Q: How can a small binder grip a site made mostly of loops, where exposed backbone and charged side chains lie among prolines, leucines and tryptophans? The target is TesB-like acyl-CoA thioesterase 5 from Pseudomonadota.

Target sequence: MTQSTVQPFYHRQGDRFVPTGRGVSPWDPNSQTGIALAGLAAHVLEGVPSLGPMHPARTTIDILGAVPMAPIDVSSRVIREGKRLQLAEIELVVDGVPRVRATAMRTRIEESPRLEHPLTRPFPTDIEKHTSPLGLWAEVCWCGDAPTKPGPGARWIRLNAQVAPEIPLSPYAMACIIADYGTATGRLLPREEWTMANTEITLHLTRFPRGDWLLIDSASESSGNGIGIVQSRLGDRDGMFGIAQQTLFLQRRKQD

Starting 64-residue minibinder: MTEDEKYELESLKEQLEFYKEKLEEVEEMMESGNPNADPDFLEWFAKHLRKMIKEVEKKIKKFE

Modelled complex:
Amino acid sequence: MTQSTVQPFYHRQGDRFVPTGRGVSPWDPNSQTGIALAGLAAHVLEGVPSLGPMHPARTTIDILGAVPMAPIDVSSRVIREGKRLQLAEIELVVDGVPRVRATAMRTRIEESPRLEHPLTRPFPTDIEKHTSPLGLWAEVCWCGDAPTKPGPGARWIRLNAQVAPEIPLSPYAMACIIADYGTATGRLLPREEWTMANTEITLHLTRFPRGDWLLIDSASESSGNGIGIVQSRLGDRDGMFGIAQQTLFLQRRKQD
Amino acid sequence: MTEDEKYELESLKEQLEFYKEKLEEVEEMMESGNPNADPDFLEWFAKHLRKMIKEVEKKIKKFE
């Protein structure tokens, strides 16, 4: 088997980001993939200046609607500036319509006691023997056998993508992207009967991930009102580094 | 052909190549029987990729 060359989600054209064929949704050829949008949002957020070294402790990415396969204009602003706390906001805009809005609550970096956060699942010793494709831009290794039914689950994911030719995925972008996989990792309902549309991703990080294999360990909940939530734990080979949540619209599929 | 149309056609060709390549990988994985692979996901993904290939091929034909 010949491995594909990694290709970027976008090409830059001045200040705009033009989606490539790798940036297309696996669900809809007319829309950009949430994976690419999360990576781009993270990149744009990282570019917002701050008064000193800061860590993006909380990130929220709101998916305001389907994003057409068209060039993206980006904008950013500092909602609240400060030496201890900064709230930054960015928008991804297509043809004048905001399609993604993201915020980062960035906090001052200071020394504090280091605590241990052991993995919720082990890293497989023979991981390269047990990988499988995960969509268009990643490989996966499930913790245990791959699930055949809805329920909690955990898997290691290695991303094989870049934001743009000169913009590899930063650790922050990797965390934002991996958080999007919670919906399918801890799947709430049978995919044949229900759509489970992700409306937002919120994540909290105590640090950036290290390495290329990241763990997501997820479970979902619902109270029968068409709304689902996903809770995920995020890890790398050194331990757990964050948590993520997603809000789902639950909709029964119509028969063909 | 306008510059926007050239971009669209090239993007569609990239999508088509990528989908075909990924379909080949998925079909090889389905034959291997890897217990860490979700067989229902692989079947769905292969079907999905075939659908996407057809849709992209239709779009490319509009430029011919």
């Amino acid at each position: 088997m010949t491995q594909s060359t990694v290709q970027p989600f976008y090409h830059r054209q001045g200040d705009r980001f033009v989606p490539t064929g790798r940036g297309v949704s696996p669900w809809d050829p007319n829309s950009q993939t949430g994976i690419a949008l999360a990576g781009l949002a993270a990149h744009v957020l990282e570019g917002v200046p701050s008064l000193g070294p800061m860590h993006p402790a909380r990130t929220t990415i709101d998916i305001l609607g389907a994003v057409p396969m068209a060039p993206i204009d980006v904008s950013s602003r500092v909602i609240r500036e400060g030496k201890r706390l900064q709230l930054a906001e960015i928008e991804l805009v297509v043809d004048g319509v905001p399609r993604v809005r993201a915020t980062a609550m960035r906090t001052r970096i200071e020394e504090s006691p280091r605590l241990e956060h052991p993995l919720t699942r082990p890293f497989p010793t023979d991981i390269e023997k047990h990988t499988s494709p995960l969509g268009l831009w990643a490989e996966v290794c499930w913790c245990g056998d791959a699930p055949t039914k809805p329920g909690p689950g955990a898997r290691w994911i290695r991303l094989n993508a870049q934001v743009a030719p000169e913009i590899p995925l930063s650790p922050y972008a990797m965390a934002c992207i991996i958080a999007d996989y919670g919906t399918a990792t801890g799947r709430l309902l049978p995919r044949e009967e229900w759509t489970m549309a992700n409306t937002e991703i919120t994540l909290h990080l105590t640090r950036f991930p290290r390495g290329d294999w990241l763990l997501i360990d997820s479970a979902s909940e619902s109270s029968g009102n068409g709304i689902g939530i996903v809770q995920s734990r995020l890890g790398d080979r050194d331990g757990m580094f964050g948590i993520a949540q997603q809000t789902l619209f639950l909709q029964r599929r119509k028969q063909d | 052909m306008t510059e926007d149309e050239k971009y669209e056609l090239e993007s569609l060709k990239e999508q088509l190549e990528f989908y075909k390549e990924k379909l080949e990988e998925v079909e090889e994985m389905m034959e291997s029987g890897n217990p860490n692979a979700d067989p229902d996901f692989l079947e769905w993904f292969a079907k999905h990729l075939r659908k996407m290939i057809k849709e992209v091929e239709k779009k490319i034909k509009k430029f011919e």

A: It has to cover greasy patches while leaving polar groups a partner or access to water. All structures and binding outcomes here are computed, not measured. Each variant is built on and compared with the template, the best design so far.

Q: In the binder's second helix, Glu55 rests against target Pro29. Does Glu55Val help, hurt or do neither?

A: It is predicted to be neutral, so the template stays. Valine only grazes Pro29, suggesting that this contact contributes little.

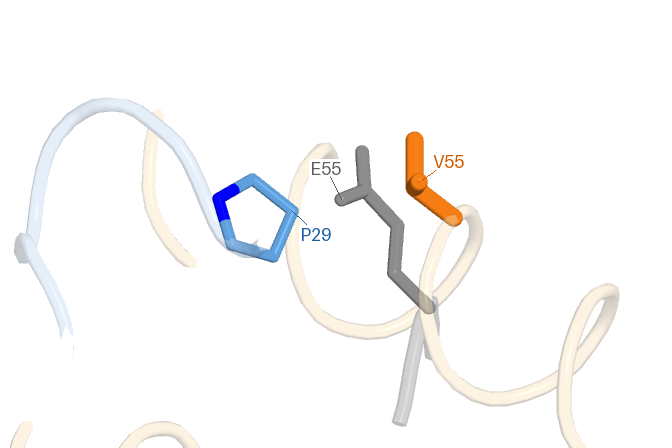
Glu55Val beside target Pro29, with the old side chain gray, the new one orange and target residues blue. Here and below, any dashes link polar atoms that lie close in one sampled model; a bond that most other predictions lack is treated as absent in the text.

Q: Further along, Lys59 hydrogen-bonds to target Asn30. How would binding shift with Lys59Pro?

A: It would probably not shift, and Lys59 stays. The bond disappears but seems dispensable, and proline may be tolerable this near the helix's end.

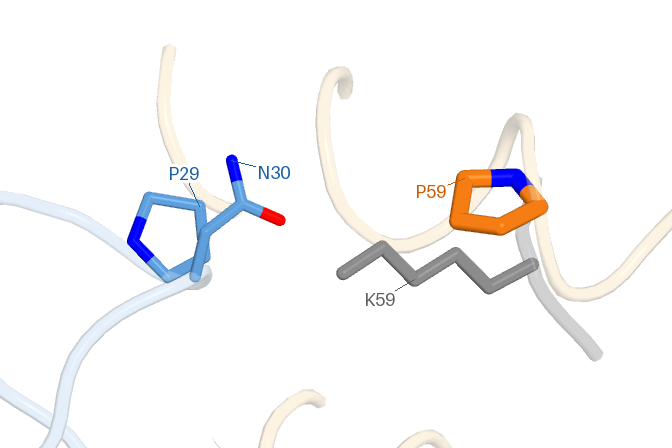
Lys59Pro with target Pro29 and Asn30.

Q: Pro35, in the binder's loop, brushes target Ala146. What happens to affinity with Pro35Val?

A: Predicted affinity rises, and this becomes the template. Valine makes no lasting target contact, but binder Met29 gains one with target Leu134. Perhaps the loop settles differently without proline.

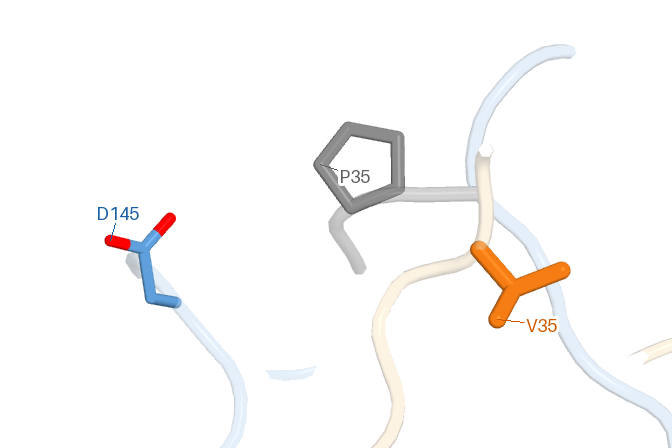
Pro35Val with target Asp145.

Q: Gln15, in the binder's first helix, lies against target Gly21 and Val24. How does Gln15Phe rate?

A: It hurts predicted binding and is dropped. The ring keeps both contacts and adds target Met69, while binder Asn36 loses a hydrogen bond to the backbone of target Gly144. The added bulk may shift the binder.

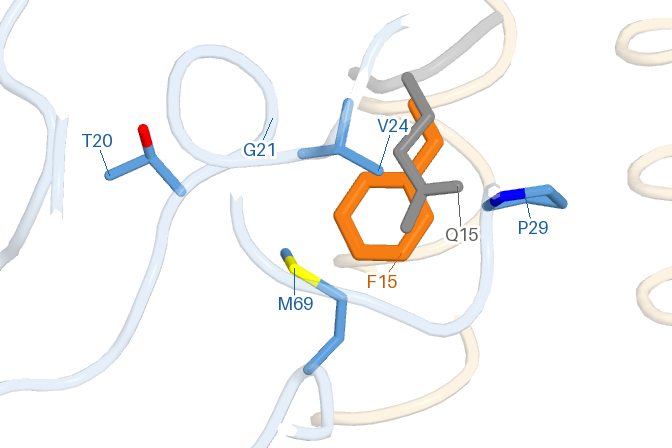
Gln15Phe with target Gly21, Val24 and Met69.

Q: One turn earlier, Ser11 skims target Pro19, Gly21 and Met69. How would binding respond to Ser11Met?

A: It would probably strengthen greatly, and Met11 joins the template. It settles against Met69, plausibly filling nonpolar space that serine leaves empty. Binder Gln15 gains a hydrogen bond to the backbone of target Pro29, and binder Asp38 a salt bridge with target Arg187, though binder His48 loses its bond to target Pro26.

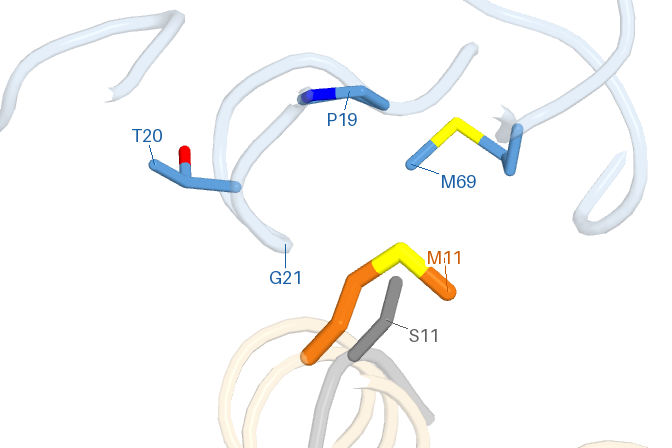
Ser11Met with target Pro19, Gly21 and Met69.

Q: Leu42, in the second helix, meets target Leu134. What does Leu42Trp do to affinity?

A: Predicted affinity falls sharply, so leucine stays. Tryptophan finds no stable target contact, and the first helix rearranges its contacts, with binder Lys22 losing target Leu136. The ring is probably too large for this space.

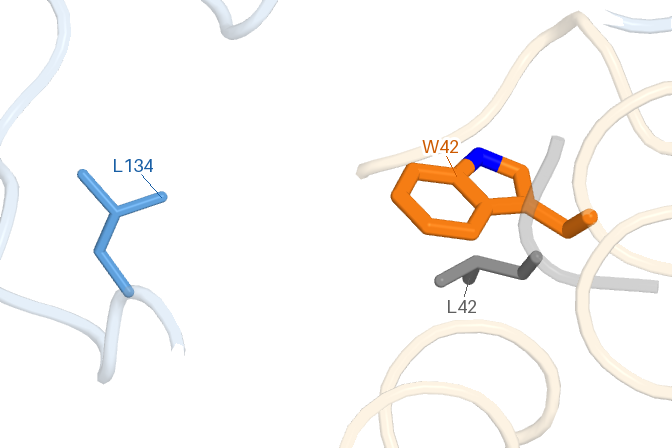
Leu42Trp with target Leu134.

Q: Binder loop residue Asp38 touches target Thr148 and pairs with Arg187, while second-helix Val56 grazes target Pro29. Does Asp38Glu/Val56Ala help or hurt?

A: It hurts badly in the prediction and is discarded. Glutamate keeps the salt bridge but loses Thr148, alanine has no persistent contact, and binder Phe41 and Leu42 leave target Leu134. The second helix may be displaced, but neither replacement can be blamed alone.

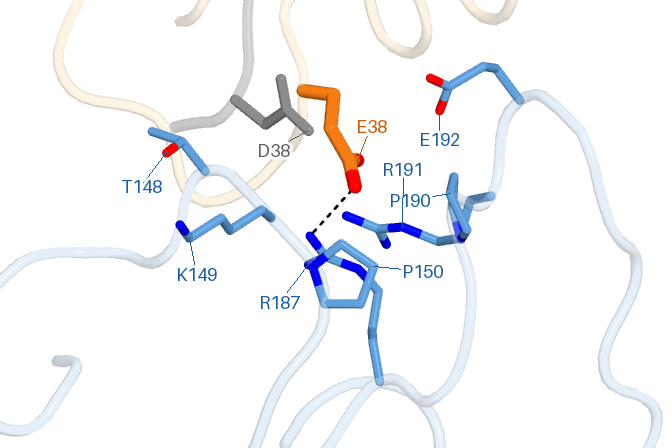
Asp38Glu with target Thr148, Arg187 and Arg191.

Q: First-helix Tyr7 touches target Val18 and hydrogen-bonds to the backbone of Pro19. How would binding shift with Tyr7Gln/Asp38Ser, which also removes the acid paired with target Arg187?

A: It would probably strengthen, and both enter the template. Gln7 keeps Val18 and hydrogen-bonds to target Gln13, Ser38 keeps target Thr148 without the salt bridge, and binder Met11 adds target Pro19. The bridge appears nonessential, though the credit cannot be divided.

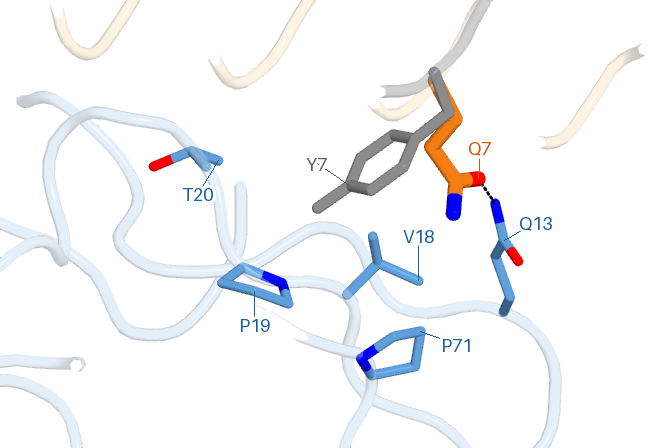
Tyr7Gln with target Gln13, Val18 and Pro19.

Q: Second-helix Phe41 leans on target Trp27 and Arg191. How does affinity change with Phe41His?

A: Predicted affinity falls steeply, and Phe41 is retained. Histidine holds Arg191 but loses Trp27, and binder Gln7 loses its bond to target Gln13. A smaller, more polar ring probably covers the tryptophan poorly.

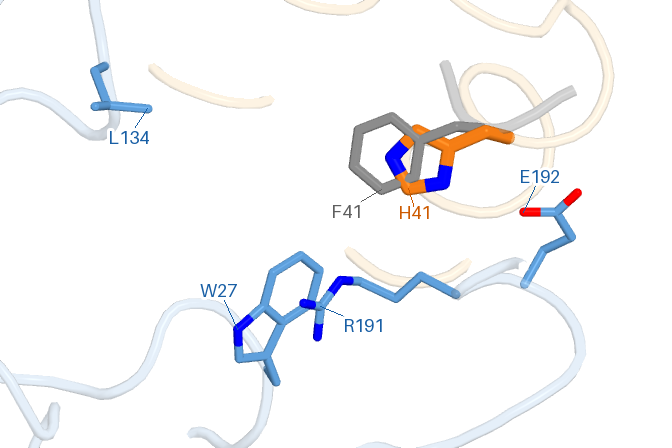
Phe41His with target Trp27 and Arg191.

Q: Ala37, in the binder's loop, lightly contacts target Leu134, Pro147 and Thr148. How does Ala37Glu rate?

A: Neutral, by prediction, so it is not adopted. Glutamate lies against Leu134 and forms salt bridges with target Arg187 and Arg191, while binder Glu25 loses target Pro133. The cost of stripping water from those charges may cancel the gain.

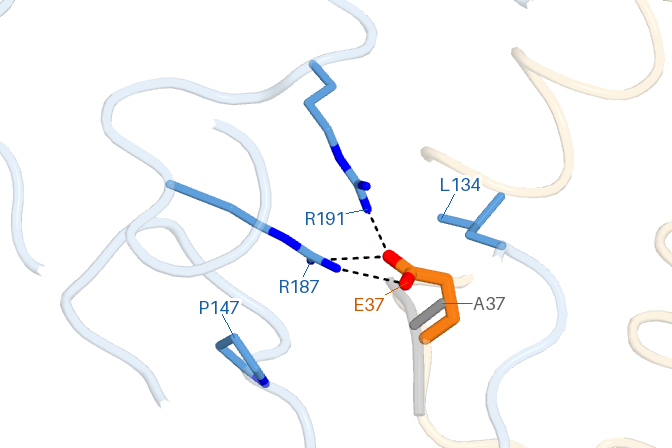
Ala37Glu with target Leu134, Arg187 and Arg191.

Q: Binder Gln15 touches target Gly21 and Val24 and bonds to Pro29, and second-helix Met52 spans target Pro26 through Pro29. Would Gln15Met/Met52Phe shift binding?

A: Probably not, by prediction, and the template stands. Met15 trades the hydrogen bond for packing against target Pro29 and Met69. Phe52 reaches only target Trp27 and Pro29, and binder His48 loses Trp27. Gains and losses may balance.

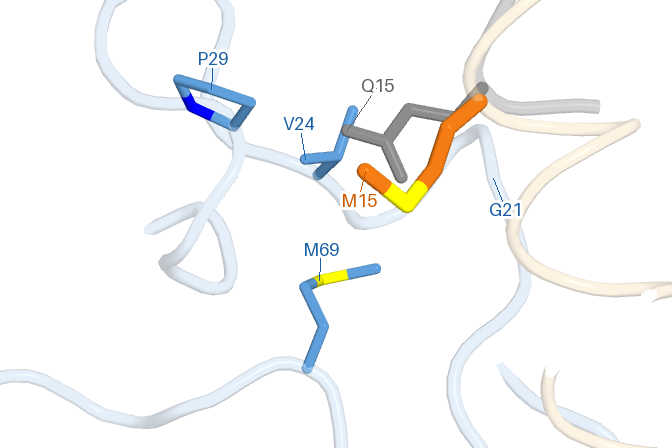
Gln15Met with target Gly21, Val24, Pro29 and Met69.

Q: Second-helix Phe45 bridges target Trp27 and Leu134. What does Phe45Leu do to affinity?

A: Predicted affinity falls, so Phe45 stays. Leucine touches only Trp27, apparently lacking the reach to join both target loops.

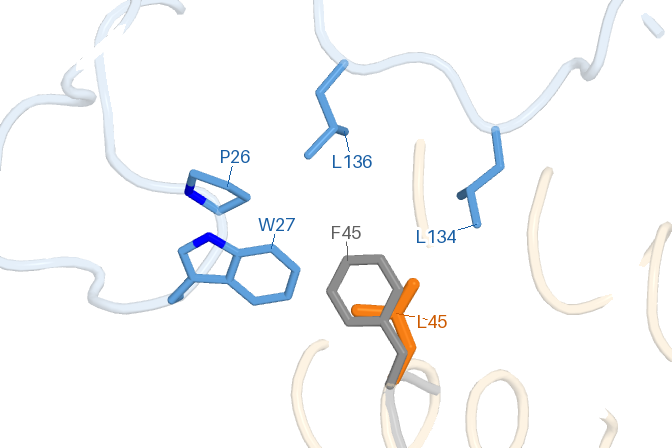
Phe45Leu with target Trp27 and Leu134.

Q: Gln15Asn shortens the binder amide that meets target Gly21, Val24 and the Pro29 backbone. Helpful, harmful or neutral?

A: Very harmful to predicted binding, and it is set aside. Asparagine keeps only Val24, and binder Phe18 and Glu21 lose target Arg22. Reach and shape probably matter, since methionine is tolerated in a paired variant without the hydrogen bond, whereas bulky phenylalanine fares worse.

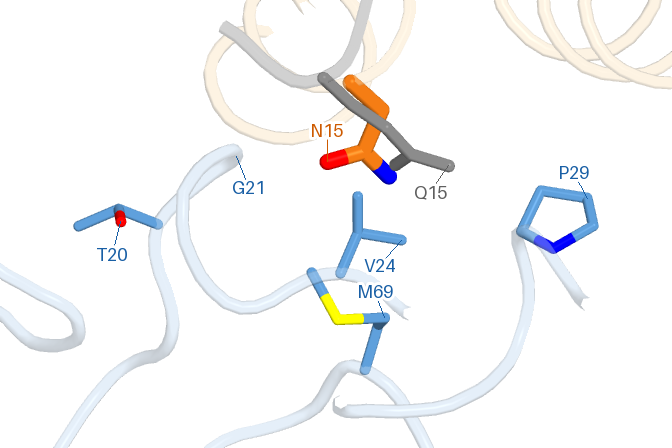
Gln15Asn with target Gly21, Val24 and Pro29.

Q: First-helix Tyr19 covers target Val24 and Pro29 and hydrogen-bonds to the Ser25 backbone. How would binding move with Tyr19Arg?

A: It would be expected to weaken, so tyrosine remains. Arginine bonds to the backbone of target Ser25 and Pro26 but gives up the ring's packing, which an extra polar bond apparently cannot replace.

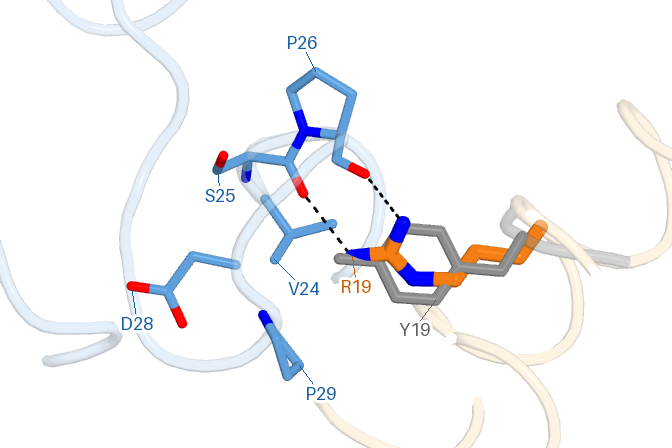
Tyr19Arg with target Val24, Ser25, Pro26 and Pro29.

Q: Binder Val35 has no regular target partner, while Met52 lies along target Pro26 through Pro29. What happens to affinity with Val35Pro/Met52Phe?

A: Predicted affinity holds steady, and the template is unchanged. Proline brushes target Ala146 again, Phe52 meets only target Trp27 and Pro29, and binder His48 again loses Trp27. The contacts don't explain why restoring proline carries no net cost in this pair.

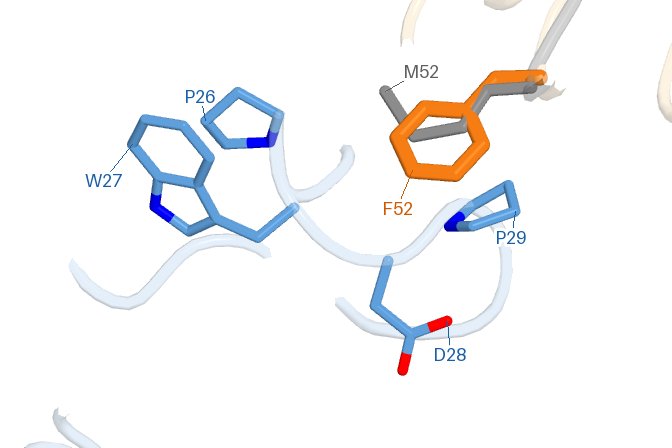
Met52Phe with target Pro26, Trp27, Asp28 and Pro29.

Q: Binder Glu55 now hydrogen-bonds to target Asn30 as well as touching Pro29. How does Glu55Lys rate?

A: It hurts predicted binding and is not kept. Lysine retains Pro29 without the bond, and binder Met52 loses target Pro26, Trp27 and Asp28. Since valine is neutral on the starting design, the trouble may be lysine disturbing its neighbors more than the missing acid.

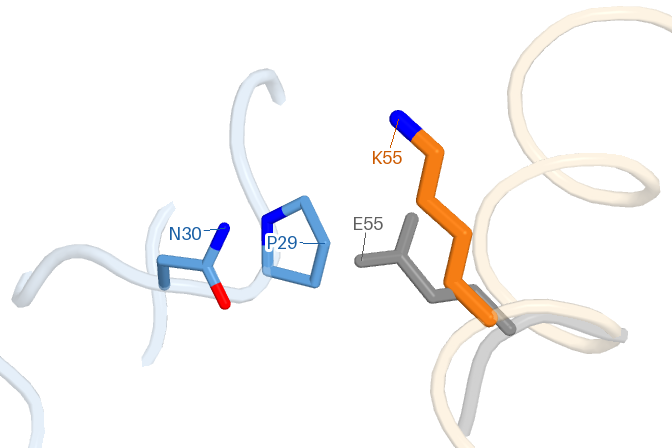
Glu55Lys with target Pro29 and Asn30.

Q: Which design is best overall?

A: The one carrying Tyr7Gln/Ser11Met/Pro35Val/Asp38Ser. It is predicted to bind far better than the start, with a confidently modelled interface.

Its sequence: MTEDEKQELEMLKEQLEFYKEKLEEVEEMMESGNVNASPDFLEWFAKHLRKMIKEVEKKIKKFE

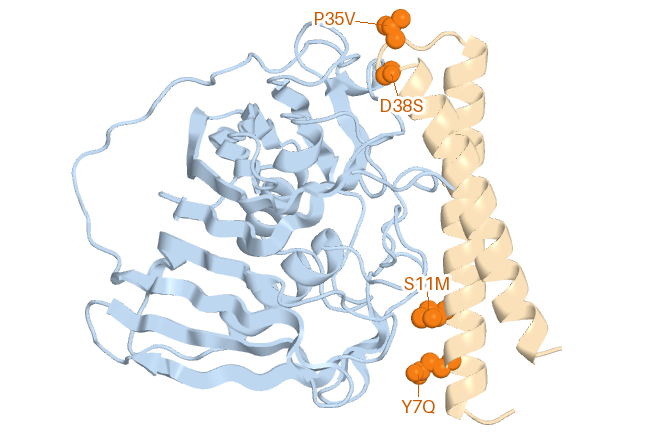
The final complex, with the target pale blue, the binder pale orange and side chains that differ from the start as orange spheres.

Q: What does this target want from a binder?

A: The predictions favor nonpolar side chains fitted to its loops. On the binder's first helix, that means methionine at 11 against target Met69, a side chain with glutamine's reach at 15, and tyrosine at 19 over target Val24 and Pro29. On the second, it means phenylalanines at 41 and 45 around target Trp27. They also favor binder Gln7 and Ser38 as a pair and, less clearly, Val35.

They disfavor extra bulk at binder positions 15 and 42, shortening at 15, lysine at 55, the Asp38Glu/Val56Ala pair, and smaller or more polar substitutes for the aromatic rings at 19, 41 and 45. Extra salt bridges from position 37 bring no predicted gain.